Engineer: The target is a T9SS type A sorting domain-containing protein from an Aerophobetes bacterium, possibly a single domain of it: MRADLKVGLPAVAPALESLIVYPNPFKAAAGHSYITFEALTKEVTIRIFTLSGELVRKVELPFQYSWNWDLKNEQGEDVARGIYLYLVTNEAGEMRRGKIAVL

The starting antibody Fv is: VH: QVQLQQPGSELVRPGASVKLSCKASGYTITNDFMHWVKQRPGQGLEWIGNILDGFGFINYNEKFKRKATLTVDTSSNTAYMELSSLTSEDSAVYFCTVNSGKYWGQGTSVTVSS VL: DVVMTQTPLSLPVSLGDQASISCRSSQSLLSSDGNNYLHWYLQKPGQSPKLLIYKASNRASGVPDRFSGSGSGTDFTLKISRVEAEDLGVYFCSQDLRDLYTFGGGTKLEIK

How does it sit?

Analyst: Structures and outcomes here are all computed, not measured. Numbering is sequential along each chain; HC and LC mark the antibody's heavy and light chains, and unprefixed residues are the target's. HC CDR-H2 covers a hydrophobic strand surface around F49, L85 and L87, while CDR-H3 reaches E91. LC CDR-L1 hydrogen-bonds to the E60 backbone, and CDR-L3 meets R47 and K58. Each step starts from the template, the best design so far.

Engineer: Would you keep LC D33→L with LC R98→Q?

Analyst: Drop them; predicted binding suffers badly. LC D33 packs on V59 and hydrogen-bonds to the E60 backbone, while LC R98 only grazes L55. Leucine's side chain cannot hydrogen-bond, but the variant has no reliable pose, and neither mutation can be singled out.

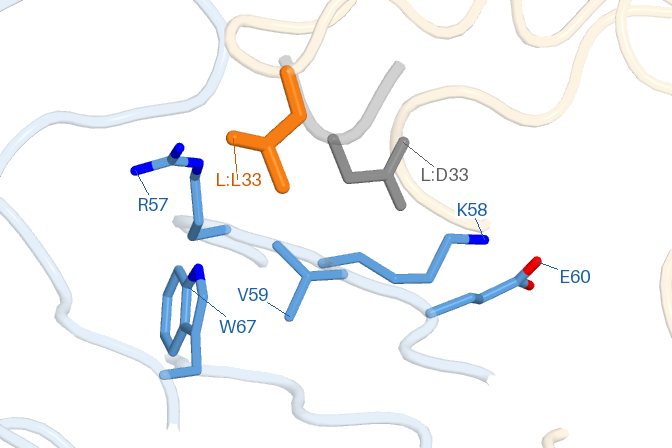
LC D33→L near K58, V59 and E60, with the old side chain gray, the new orange and target residues blue. In every panel, a dashed line is a polar contact in that particular model; the text counts only contacts that most of the models share.

Engineer: Does HC N31→D hold the target more firmly?

Analyst: No, far less firmly, by prediction. In CDR-H1, HC N31 bonds to the G93 backbone and rests on M95. No dependable pose remains. Possibly aspartate fails because it cannot donate that hydrogen bond and brings negative charge near E94.

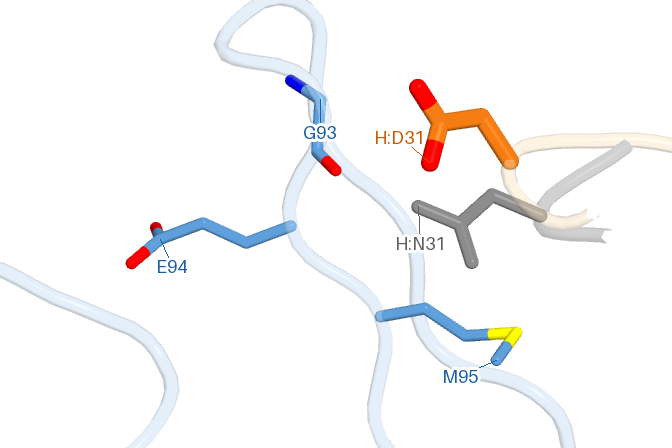
HC N31→D beside G93, E94 and M95.

Engineer: Imagine only HC F57→I. How would affinity compare?

Analyst: Predicted affinity is higher, so this becomes the template. Isoleucine keeps phenylalanine's packing on F49 and G53 but gives up L85. A smaller hydrophobic group may fit more comfortably, though the contacts alone don't explain the gain.

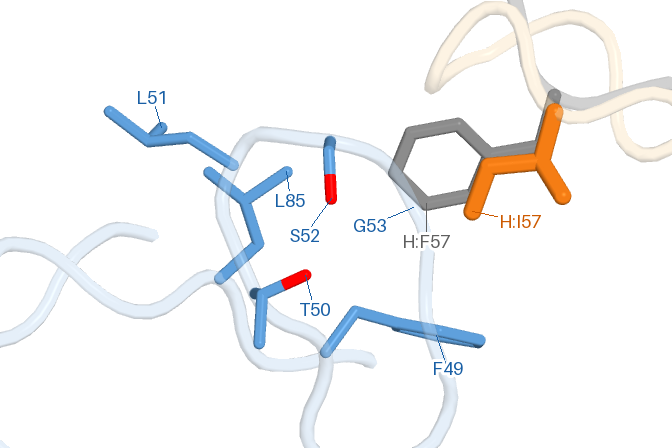
HC F57→I near F49, G53 and L85.

Engineer: Keep or drop LC S32→Y?

Analyst: Drop it; modelled binding weakens. The CDR-L1 serine hydrogen-bonds to R57 and E74, whereas tyrosine merely lies against R57 and G76. Its hydroxyl probably reaches too far to replace those bonds.

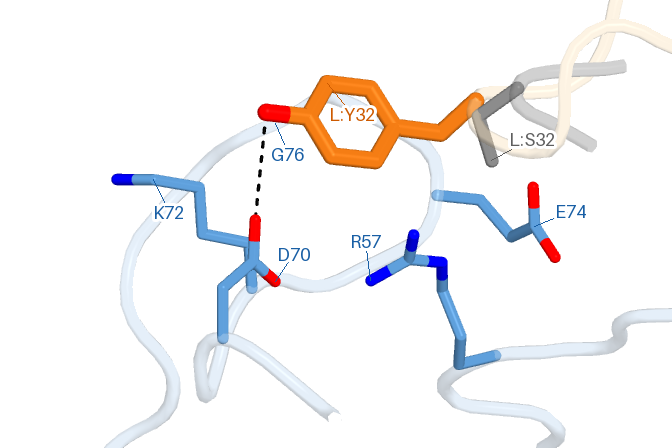
LC S32→Y among R57, E74 and G76.

Engineer: Is the grip firmer with LC D33→H and LC D99→G?

Analyst: No, it is predicted to be much weaker. The pair replaces the aspartate bonded to the E60 backbone and removes LC D99's salt bridges to R47 and K58. The complex cannot be placed confidently, so the cause stays unresolved.

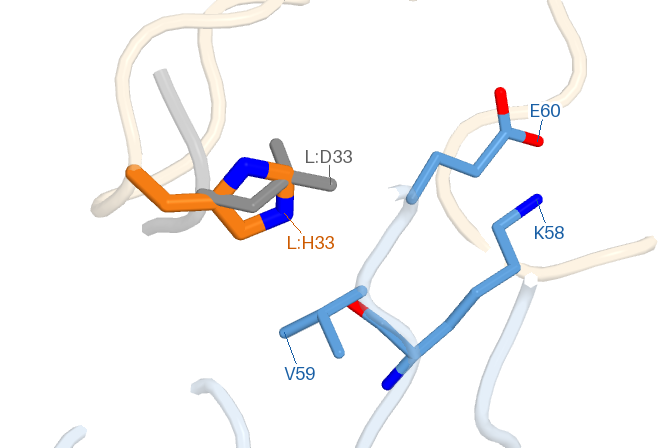
LC D33→H, laid onto the earlier design's pose, by K58, V59 and E60.

Engineer: How would affinity compare with LC D33→N and LC D96→S?

Analyst: Far lower, in the model. LC N33 stays on V59 but bonds to the backbone of K58 instead of E60. LC S96 loses the aspartate's backbone bond to K58. LC N35 also releases E60, and HC N99 and HC K102 lose their polar links to E91, suggesting that the pair disturbs both chains' seating.

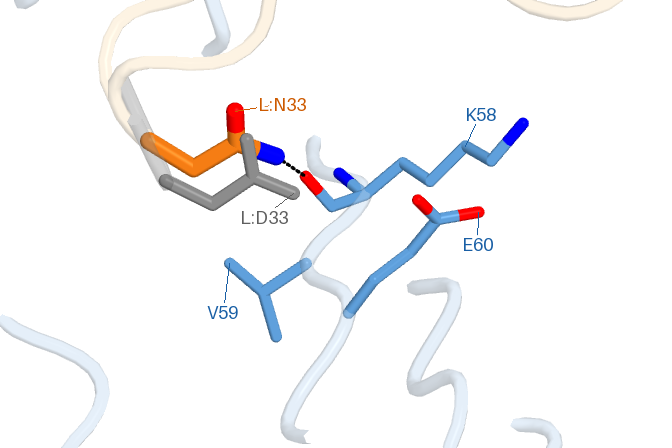
LC D33→N alongside K58, V59 and E60.

Engineer: Would you keep HC F55→H?

Analyst: Drop it; computed binding falls sharply. Phenylalanine packs on F49, L85, Y86, L87 and R97, while histidine retains only L87 and R97. A smaller, polar ring apparently covers this hydrophobic patch poorly.

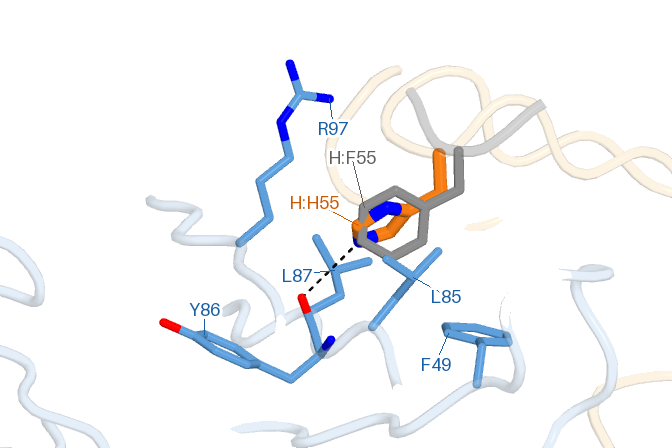
HC F55→H facing F49, L85, Y86, L87 and R97.

Engineer: Does LC D96→E bind more firmly?

Analyst: No, about as firmly in the prediction, so the template stands. The backbone bond to K58 fades to a glancing contact. New packing, LC R98 on E74 and LC D99 on R47, may compensate.

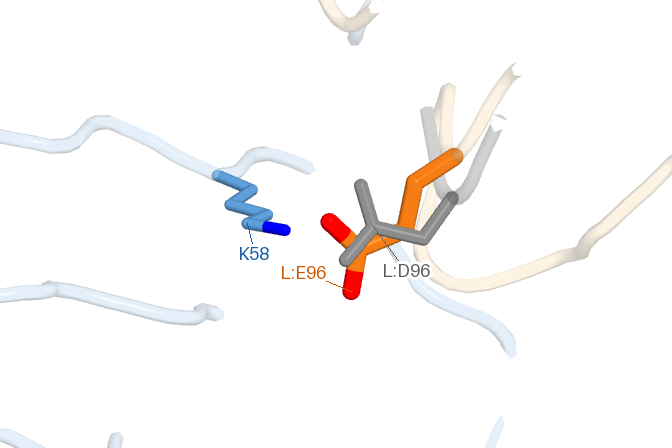
LC D96→E next to K58.

Engineer: Imagine only LC N35→Q. What happens to affinity?

Analyst: It is predicted to drop. Both amides bond to the E60 backbone, and LC S32 even gains a backbone bond to E74. The contacts don't account for the loss; the longer side chain may be strained.

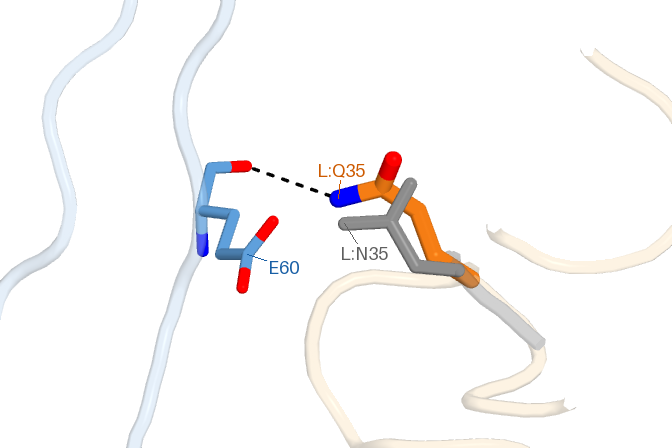
LC N35→Q next to E60.

Engineer: Keep or drop HC L52→Y with LC L97→E?

Analyst: Keep both in the template; predicted binding improves. Tyrosine leaves F49, stays on L87, and packs against and hydrogen-bonds to R97, which HC G54 releases. HC F33 takes over L87 from HC F55, HC D32 gains T89, and HC N99 shifts to the E91 backbone. LC position 97 only brushes K58 either way. Tyrosine looks the likelier contributor, but it isn't isolated.

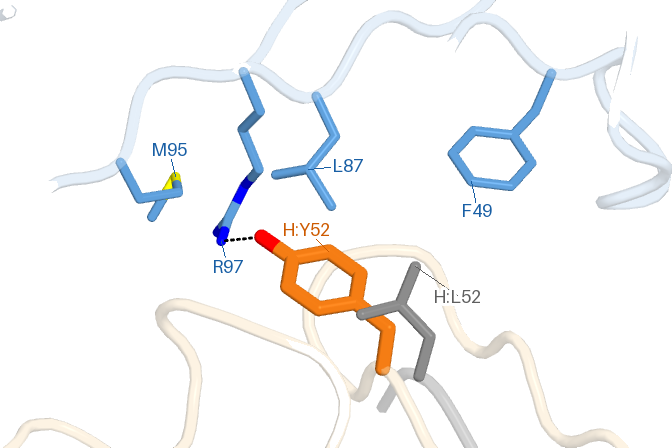
HC L52→Y among F49, L87, M95 and R97.

Engineer: Is the target held more firmly with HC S100→K?

Analyst: Yes, the model says more firmly, and it joins the template. The CDR-H3 serine has no stable contact, whereas lysine packs on T45 and hydrogen-bonds to it. That reach seems to outweigh sitting near the positive R47.

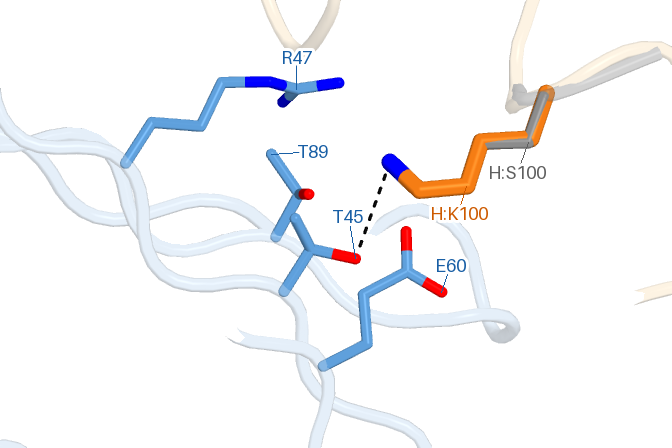
HC S100→K near T45, R47, E60 and T89.

Engineer: How would affinity compare with LC R98→L?

Analyst: Comparable, by prediction, so it isn't adopted. Arginine's packing on E74 gives way to faint contact with L55 and E74, and HC K100 loses its bond to T45. Neither interaction appears essential.

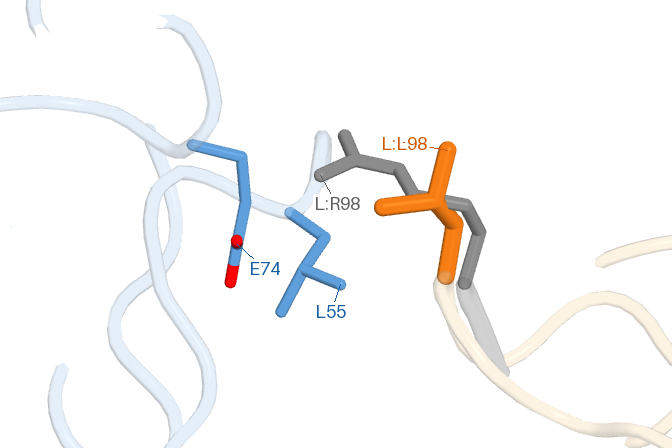
LC R98→L near L55 and E74.

Engineer: Would you keep HC F33→I with LC Y37→K?

Analyst: Either way; modelled binding hardly shifts, and the template stays. Isoleucine keeps R47 but loses F49 and L87, while HC D32 loses its R47 salt bridge and T89 packing. Tyrosine packs on K58 and E60; lysine forms a salt bridge with E60 but sits near the like-charged K58. Gains and losses may cancel.

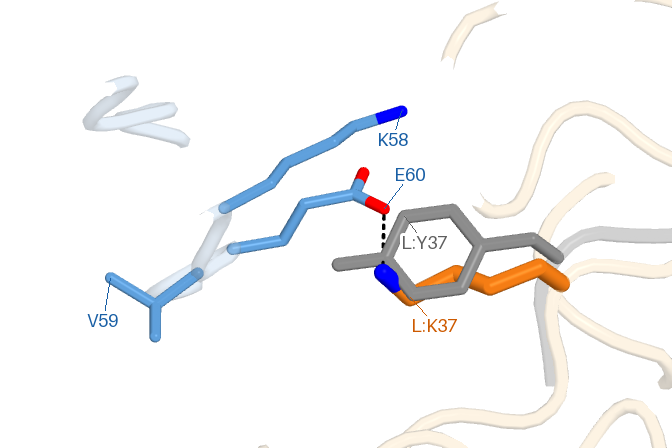
LC Y37→K beside K58, V59 and E60.

Engineer: Does HC F55→V give a firmer hold?

Analyst: No, a far weaker one is predicted. Valine touches only L87, abandoning F49, L85, Y86 and R97. HC Y52's bond to R97 and HC D32's bridge to R47 also go, despite new contacts elsewhere. Together with histidine, this suggests the site needs both bulk and hydrophobicity.

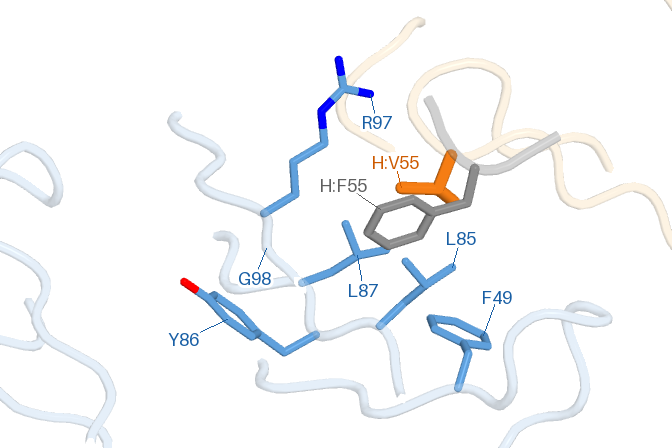
HC F55→V facing F49, L85, Y86, L87 and R97.

Engineer: Imagine HC N99→E with LC N35→F. How does affinity compare?

Analyst: Much lower, as computed. Both asparagines lose bonds to the target's backbone, at E91 and E60 respectively. Glutamate only skims G93 and may be repelled by E91; phenylalanine just packs on E60 and P62. HC K100 and HC K102 also lose packing. Either mutation could be responsible.

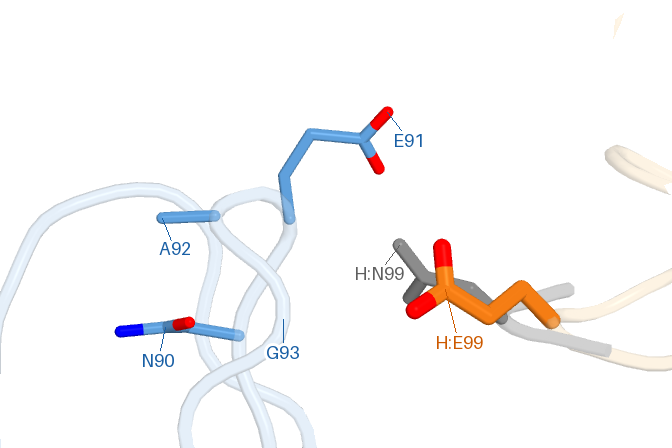
HC N99→E by the loop from N90 to G93.

Engineer: Keep or drop LC D33→S with LC Y37→H?

Analyst: Drop them; predicted binding declines. Serine keeps V59 but loses the E60 backbone bond, while histidine packs on K58 and E60 as tyrosine does. LC S32 releases E74, HC K100's bond moves to T89, and LC K55 gains a bridge to E43. The lost backbone bond is a plausible but unproven cause.

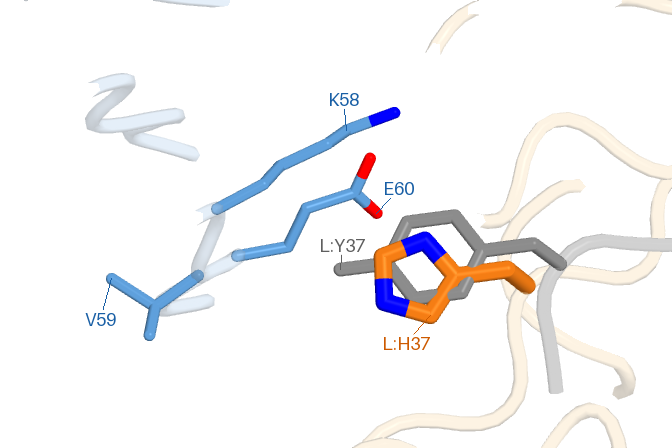
LC Y37→H beside K58, V59 and E60.

Engineer: Does LC D99→S leave the target bound more firmly?

Analyst: No, about as firmly in the model, so nothing is carried forward. Serine gives up the packing and salt bridges with R47 and K58, and HC K100's bond to T45 goes too. Perhaps those bridges barely repay the cost of displacing water.

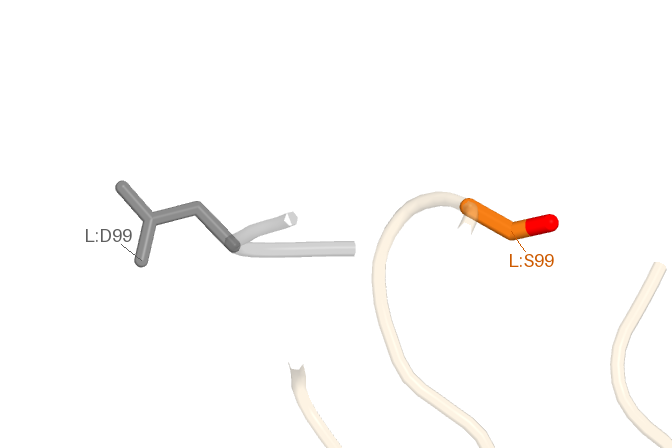
LC D99→S, with the old binder laid onto the new pose and no target residue close enough to draw.

Engineer: Which design is best overall?

Analyst: The one carrying HC L52→Y, HC F57→I, HC S100→K and LC L97→E. It is predicted to bind far better than the start, with a confidently modelled interface: VH: QVQLQQPGSELVRPGASVKLSCKASGYTITNDFMHWVKQRPGQGLEWIGNIYDGFGIINYNEKFKRKATLTVDTSSNTAYMELSSLTSEDSAVYFCTVNKGKYWGQGTSVTVSS VL: DVVMTQTPLSLPVSLGDQASISCRSSQSLLSSDGNNYLHWYLQKPGQSPKLLIYKASNRASGVPDRFSGSGSGTDFTLKISRVEAEDLGVYFCSQDERDLYTFGGGTKLEIK

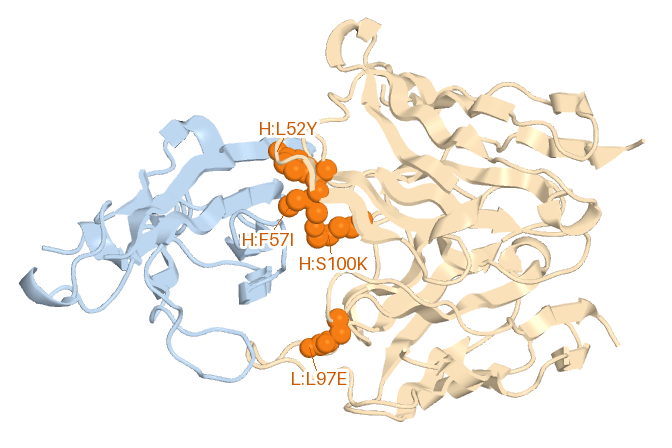
The final complex, target pale blue and binder pale orange, with side chains that differ from the start as orange spheres.

Engineer: What does this target want from a binder?

Analyst: The predictions favor a large hydrophobic ring at HC 55 over F49 and L85, a compact hydrophobic neighbor at HC 57, and lysine at HC 100 reaching T45. Tyrosine at HC 52 against R97 is favored too, though only seen alongside LC E97.

They also favor short polar side chains: HC N31 at the G93 backbone, LC S32 at E74 and LC N35 at the E60 backbone. LC D33 and HC N99 look worth keeping, although both change only in pairs. LC 96, 98 and 99 each tolerate a substitution. Avoid a small or polar residue at HC 55, negative charge at HC 31, and extra bulk at LC 32 or LC 35.